# Minibinder variants against an archaeal KaiC-like domain-containing protein

Target sequence: MSDAIREKVVAKLQEIGGGSAIAFELDVDKYFDVMSALLEEFALTKKLNCIYITASIPSTTLINAFGALGIDISRIQFVDCVSKSIFGNAPPLENVSYLDSPTMLENVILKVEYLLKKYQGKEAVIFIDSVSALAVYNDTGMLTEFFQILLNSLRSKGNYAIMIAIANQIKPDVREMLALVSDEVVNLS

Starting binder: MVKQVRENIEELWDALDREMAELIIETGGNALYDERFQRYSKALSYLFSAIDELEELEEALKQ

Co-folded model of the target and the binder:
Amino acid sequence: MSDAIREKVVAKLQEIGGGSAIAFELDVDKYFDVMSALLEEFALTKKLNCIYITASIPSTTLINAFGALGIDISRIQFVDCVSKSIFGNAPPLENVSYLDSPTMLENVILKVEYLLKKYQGKEAVIFIDSVSALAVYNDTGMLTEFFQILLNSLRSKGNYAIMIAIANQIKPDVREMLALVSDEVVNLS
Amino acid sequence: MVKQVRENIEELWDALDREMAELIIETGGNALYDERFQRYSKALSYLFSAIDELEELEEALKQ
């Protein structure tokens, strides 16, 4: 586990405040180092409620992976865009909200808003894992509109948005879109 | 009994999903394009289909 990459992540998170929309571009082999640092900072240090949008890895698989790595997920509510599409069904889990497909971007926004209402105005962080995965199923114009709507909503209520981009999976036009909608793109690759 | 068969398949589904999690840890989350992940995902989908059919059969046998 690279202490240097974890230190970069933590240092960046100390520079930002509620309402920030930050993208992290990373190599796939550093994915769990980066996610561990992000989750530890937001869930354990800042004690924020976490909404984790997954568009590539089924939530059960992420839960098992984070568990094996000793990452605490007790403050995370998952919005799972992929399990029903991949498996045709999904096991019922109390901390997971399933959507039928990663193309249902409006429903992602509605589910996030529903979960945020349950937090009664308490500050939250929304993880988008990953922009690269969403781009497989949605053209860049649709993604631009999605991010503009979602990020403006989160900023208006002081919530954090953390977007994950996998360096070898992101196309140039998607990378340009991400730079446009984000407050900052942090390159960890 | 059909119910026991379904429950056994659910256990196999869980075990295979844990193996998929180990693969994702090994590959760092490059799941969307990894052929091995795609094979795991397809196998899990077939197991869900079998579970769904067995649930329907259990319901039909209660009549």

All structures and binding outcomes here are computed predictions, and none has been tested by experiment.

## F48M

Phe48, in the binder's second helix, lies against target Phe87 and the loop residues Asn89, Ala90 and Pro91. As far as predicted binding goes, F48M is beneficial, and the variant becomes the working design. Met48 touches only Asn89 and Ala90, and binder Ser45 loses a hydrogen bond to the Phe87 backbone. However, binder Asp17 gains one to the backbone of target Thr61, while binder Arg18 and Asp52 settle against target Asn64 and Asn89, respectively. A flexible side chain may let the helices seat better than a rigid ring does.

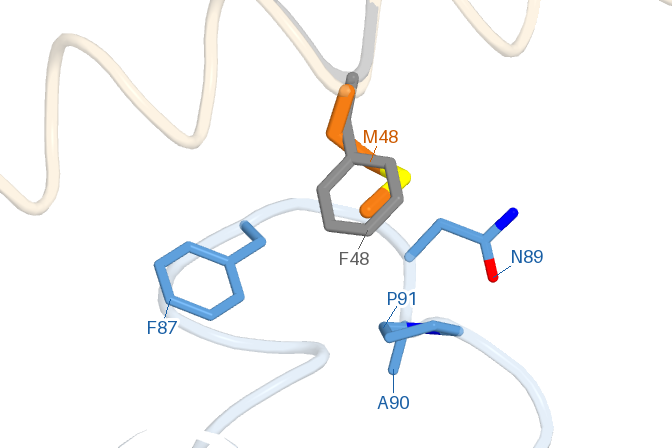
F48M beside target Phe87, Asn89, Ala90 and Pro91, with the old side chain in gray, the new one in orange and target residues in blue. Throughout, dashed lines are the polar contacts of just the one model drawn; the description keeps to bonds found in a majority of the models.

## I25E

Ile25, in the binder's first helix, contacts target Phe32, Ala65 and Leu69. Introducing I25E sharply decreases predicted affinity. Glu25 makes no lasting contact, and the binder adopts a different pose, probably because this hydrophobic patch offers nothing to offset the cost of burying a charge.

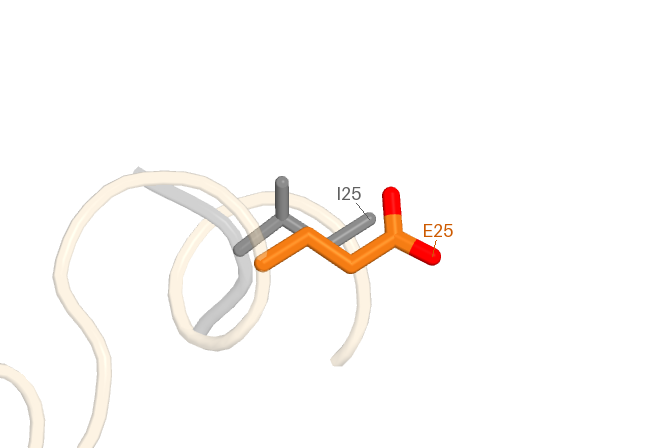
I25E, with the previous binder superposed on the variant's pose.

## I24Q/L44H/D52G

Binder Ile24 touches target Phe32, Leu44 rests on target Phe87, and Asp52 hydrogen-bonds to target Asn89. I24Q/L44H/D52G is predicted to be highly unfavorable for binding. The variant cannot be placed reliably on the target. Making two hydrophobic contacts polar while removing a hydrogen-bonding side chain could explain this, but the effects cannot be separated.

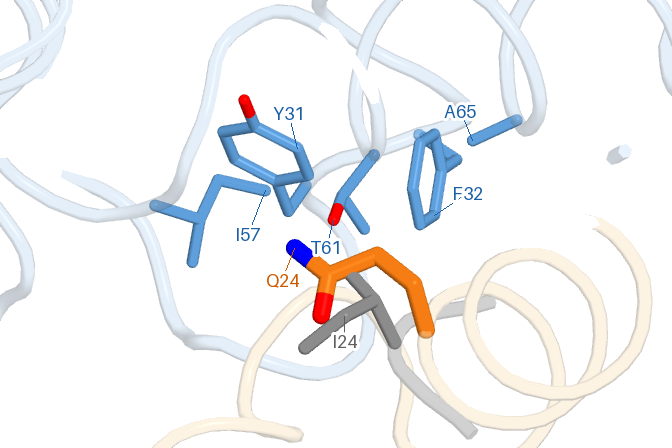
I24Q with target Tyr31, Phe32, Ile57, Thr61 and Ala65.

## M20A/F37Y/S45A/M48Q

Binder Met20 contacts target Thr61. In the second helix, Phe37 meets target Pro58 and Ile86, Ser45 meets Phe87, and Met48 meets Asn89 and Ala90. Together, these edits tend to leave predicted binding alone, and they are not retained. Ala20 and Tyr37 only graze the target, and binder Trp13 loses contact with target Pro91. Ala45 still touches Phe87, while Gln48 reaches Phe87 and Asn89. Glutamine resembles methionine in length and flexibility, which may suit this partly polar site.

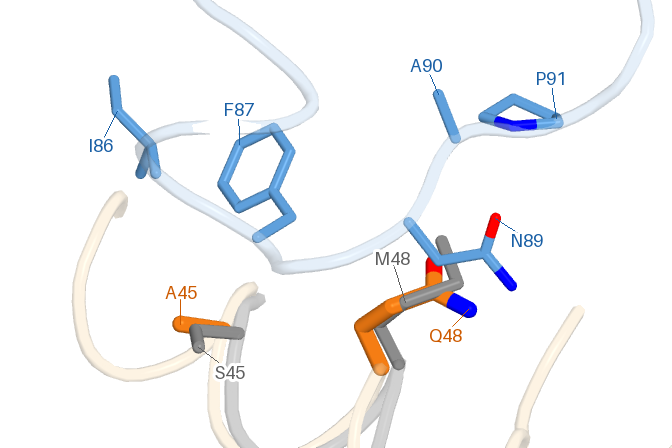
M48Q and S45A with target Ile86, Phe87, Asn89, Ala90 and Pro91.

## M20A

This variant isolates the shortening of binder Met20, which lies against target Thr61. With M20A, the binder is expected to bind about as tightly, so the working design keeps methionine. Ala20 hardly reaches Thr61, but binder Ile24 gains contacts with target Thr61 and Ala65, perhaps compensating for the missing bulk.

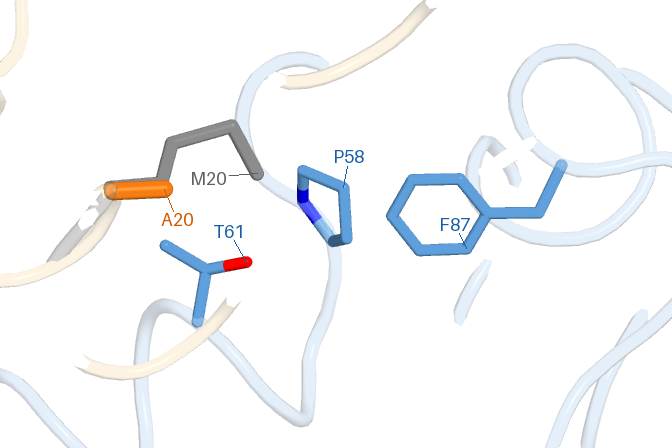
M20A with target Pro58, Thr61 and Phe87.

## M20I/I24V/T27I/A31H

In the binder's first helix, Met20 and Ile24 contact target Thr61 and Phe32, respectively, and Thr27 brushes target Val28. Ala31, in the connecting loop, has no stable contact. For predicted binding, the combination is severely detrimental. No dependable pose emerges. The β-branched isoleucines at 20 and 27 might fit the helix poorly, but no single edit can be blamed.

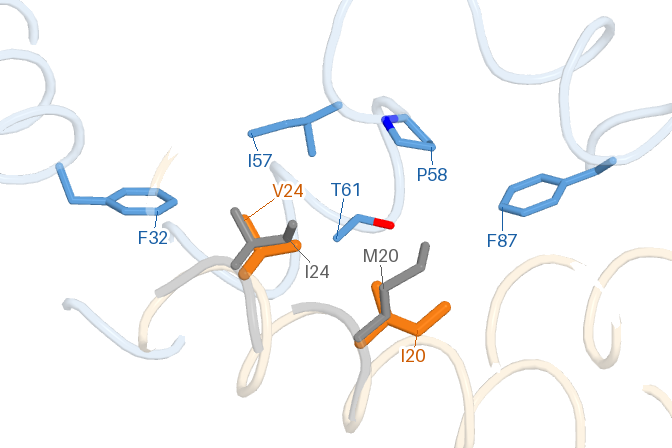
I24V and M20I with target Phe32, Ile57, Pro58, Thr61 and Phe87.

## Y33R

Tyr33, in the binder's loop, lies against target Gln169. Introducing Y33R decreases predicted affinity. Arg33 still touches Gln169, so the contacts do not explain the loss. A flat ring may support the glutamine side chain better than a mobile, charged one.

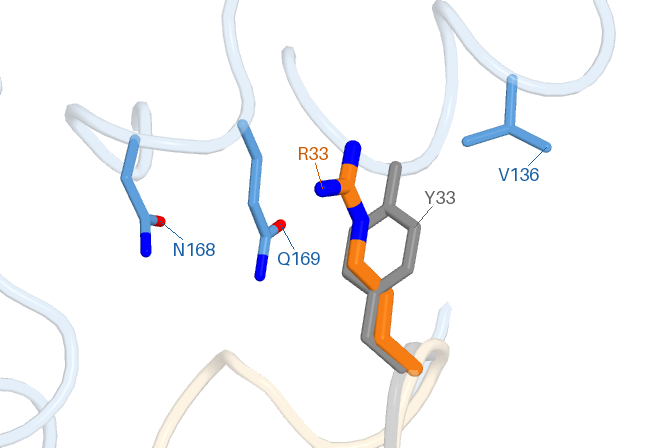
Y33R with target Val136, Asn168 and Gln169.

## I25V

This edit trims one carbon from binder Ile25, which contacts target Phe32, Ala65 and Leu69. I25V is predicted to be unfavorable for binding. Val25 keeps all three partners but probably fills the space between them less completely. The loss is milder than with glutamate, suggesting that hydrophobicity matters most here and size refines the fit.

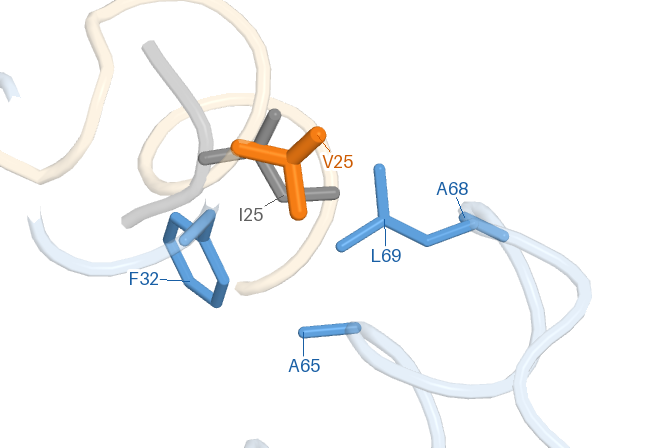
I25V with target Phe32, Ala65, Ala68 and Leu69.

## E22M/A31H/S45A

Binder Glu22, in the first helix, and Ala31, in the loop, make no persistent contacts, whereas Ser45 touches target Phe87. This combination tends to improve predicted binding, and all three edits enter the working design. Met22 grazes target Ala68, His31 has no stable partner, and Ala45 stays on Phe87, while binder Phe37 loosens from target Pro58. Alanine favors helices and suits an aromatic neighbor, but S45A also appeared in a neutral variant, and the source of the gain is unresolved.

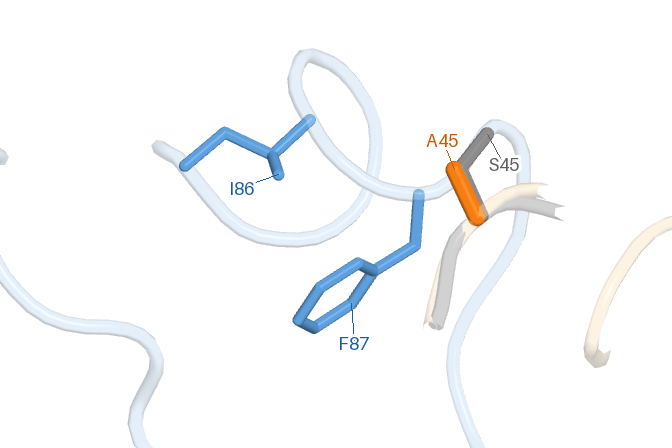
S45A with target Ile86 and Phe87.

## R18Q/S41M/D52L

Binder Arg18 rests on target Asn64, Ser41 lightly touches target Ile86 and Phe87, and Asp52 hydrogen-bonds to target Asn89. With R18Q/S41M/D52L, the binder is expected to bind less tightly. Met41 packs against target Pro58, Ile86 and Phe87, binder Met20 reaches Pro58, and binder His31 hydrogen-bonds to target Ser56. Yet Gln18 only skims Asn64, and Leu52 touches Asn89 without a hydrogen bond. Weakening these polar contacts may outweigh the added packing.

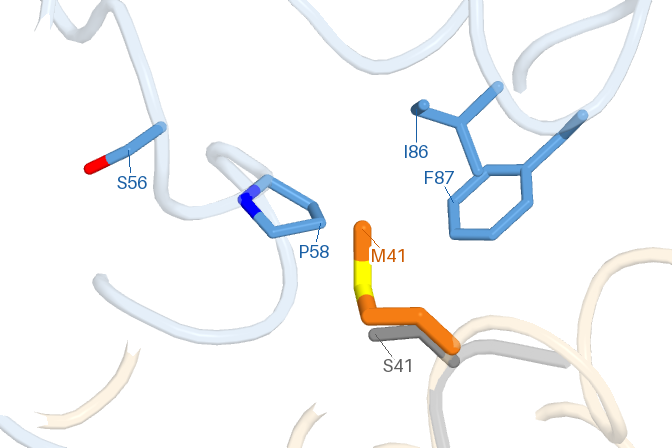
S41M with target Ser56, Pro58, Ile86 and Phe87.

## R18N/L44V/A45V/M48R

Binder Arg18 contacts target Asn64, Leu44 and Ala45 both meet target Phe87, and Met48 touches target Asn89. In terms of predicted binding, these edits are strongly detrimental. The variant's position on the target is uncertain. Adjacent valines could destabilize the second helix and distort its fit around Phe87, although the other edits may also contribute.

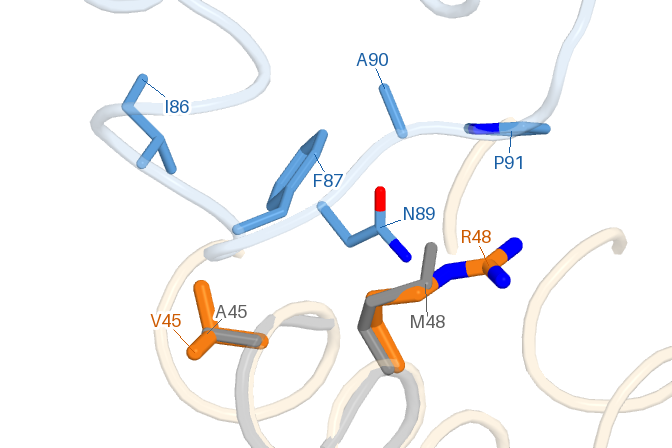
M48R and A45V, superposed on the working design's pose, with target Ile86, Phe87, Asn89, Ala90 and Pro91.

## L23V/I24V/F37Y

Binder Leu23 has no lasting target contact, Ile24 touches target Phe32 and Ile57, and Phe37 brushes target Ser56 and Pro58. Introducing L23V/I24V/F37Y increases predicted affinity, and the variant becomes the working design. Val23 remains out of contact, Val24 keeps both partners, and Tyr37 adds a faint touch on target Ile86. These small differences do not account for the gain. They do show that valine can be accommodated at 24, despite its presence in the unfavorable M20I/I24V/T27I/A31H.

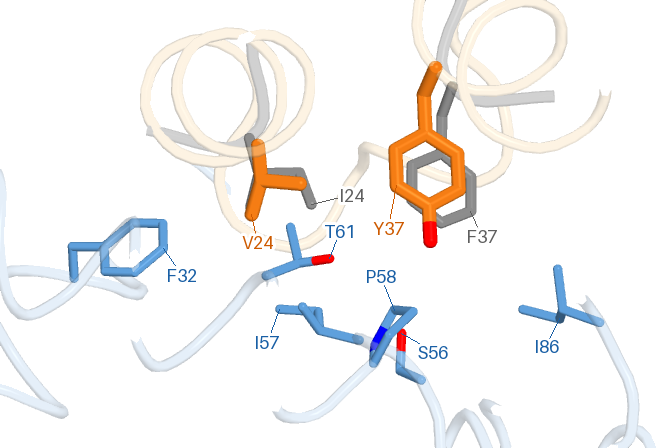
I24V and F37Y with target Phe32, Ser56, Ile57, Pro58, Thr61 and Ile86.

## Y33F/Y37R/L44V

Binder Tyr33 contacts target Gln169, Tyr37 grazes target Ser56, Pro58 and Ile86, and Leu44 sits on target Phe87. Y33F/Y37R/L44V is predicted to be very unfavorable for binding. Phe33 and Val44 keep their partners, and Arg37 hydrogen-bonds to the Ser56 backbone. Binder Trp13 and Met20 gain contacts, but Met48 loses those it now has with target Phe87 and Pro91. The second helix may sit less well around Phe87. Both variants carrying L44V fare badly, though neither isolates it.

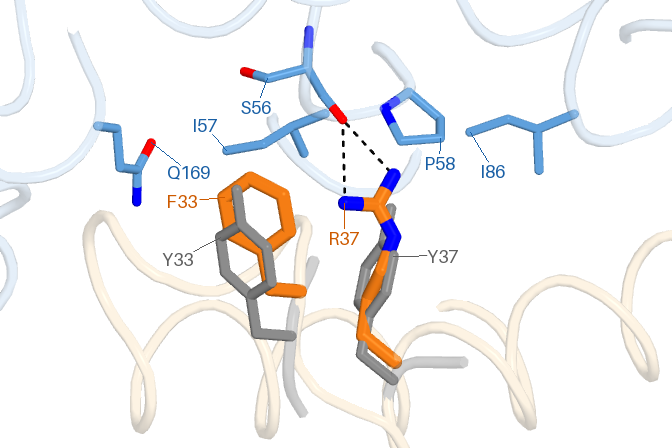
Y37R and Y33F with target Ser56, Ile57, Pro58, Ile86 and Gln169.

## R18Y/I25M/A45D

Binder Arg18 lies against target Asn64, Ile25 against target Phe32, Ala65 and Leu69, and Ala45 against target Phe87. This set tends to worsen predicted binding considerably. All of these contacts persist, and Met25 also reaches target Ala68. One plausible cost is Asp45, which puts a charge against an aromatic ring, but Tyr18 or Met25 may also fit poorly.

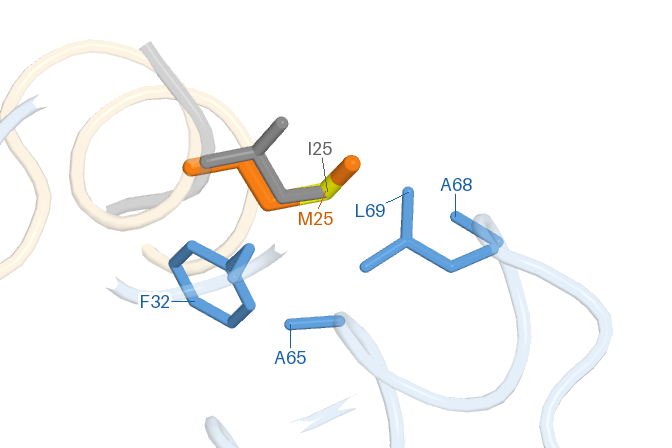
I25M with target Phe32, Ala65, Ala68 and Leu69.

## D17R/M22V/S41L

Binder Asp17 hydrogen-bonds to target Thr60, Thr61 and Asn64. Binder Met22 only brushes target Ala68, as Ser41 does Ile86 and Phe87. With D17R/M22V/S41L, the binder is expected to bind far less tightly. No reliable pose is found. D17R is the likeliest cause, since a long, positive donor cannot replace a compact hydrogen-bond acceptor, but it is not tested alone.

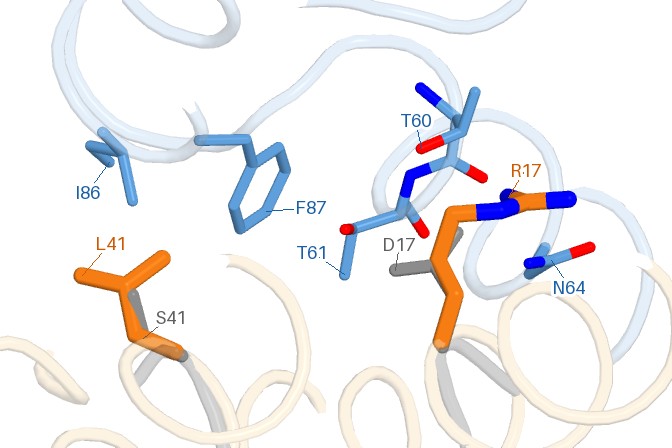
D17R and S41L, superposed on the working design's pose, with target Thr60, Thr61, Asn64, Ile86 and Phe87.

## Q4E/L12A/T27V/L32P

Binder Gln4 and Leu12, in the first helix, have no stable target contacts. Thr27 grazes target Val28, and Leu32, in the loop, grazes target Ser56. For predicted binding, these edits are beneficial, and they join the working design. Only Val27 touches the target, still lightly. Binder Trp13 gains target Thr60, while Met48 loses Pro91. The contacts offer no clear explanation, although proline might stiffen the loop in a suitable shape.

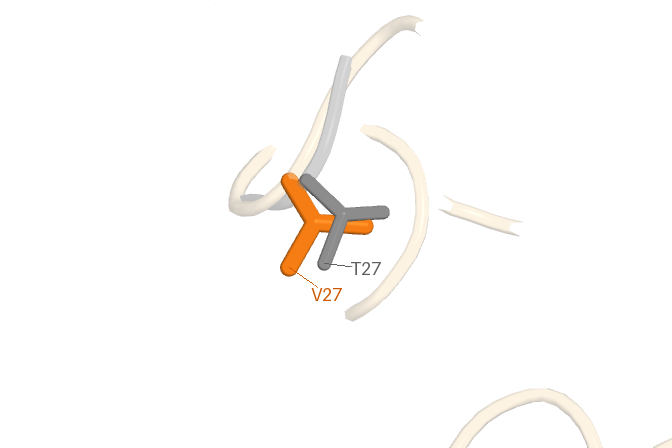
T27V in the binder's first helix.

## Final design and target preferences

The best design overall combines F48M, E22M/A31H/S45A, L23V/I24V/F37Y and Q4E/L12A/T27V/L32P. Its interface is modelled with confidence, and it is predicted to bind far better than the starting binder.

Final binder: MVKEVRENIEEAWDALDREMAMVVIEVGGNHPYDERYQRYSKALAYLMSAIDELEELEEALKQ

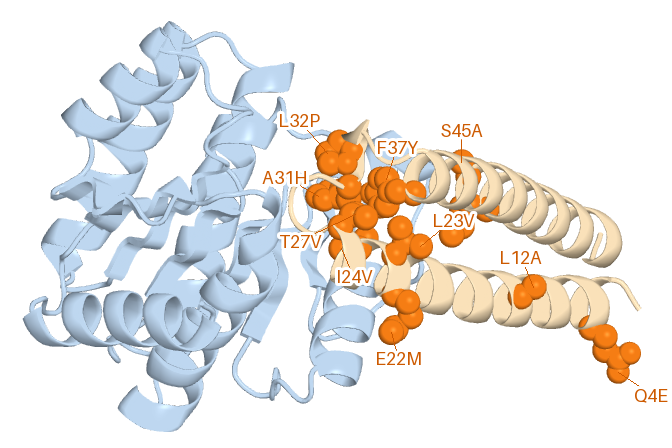
The final complex, with the target in pale blue, the binder in pale orange and side chains that differ from the start as orange spheres.

On the binder's first helix, the predictions favor hydrophobic residues at 24 and 25, facing target Phe32, Ile57, Ala65 and Leu69. Valine serves at 24, whereas isoleucine outperforms valine and especially glutamate at 25. Asp17 supplies hydrogen bonds to target Thr60, Thr61 and Asn64, with binder Arg18 and Ala21 packed alongside. Binder Trp13 covers target Thr60, Phe87 and Pro91, although neither it nor Ala21 is varied. Position 20 tolerates alanine.

In the binder's loop, tyrosine is preferred to arginine at 33, against target Gln169. On the second helix, the favored arrangement surrounds target Phe87 with Leu44, a small residue at 45 and methionine rather than phenylalanine at 48, while Asp52 hydrogen-bonds to target Asn89.

The predictions argue most directly against charging or shortening position 25 and placing arginine at 33. Combined edits also suggest avoiding a charge at 45, replacing Asp17, Arg18, Leu44 or Asp52, and giving up established hydrogen bonds for extra packing.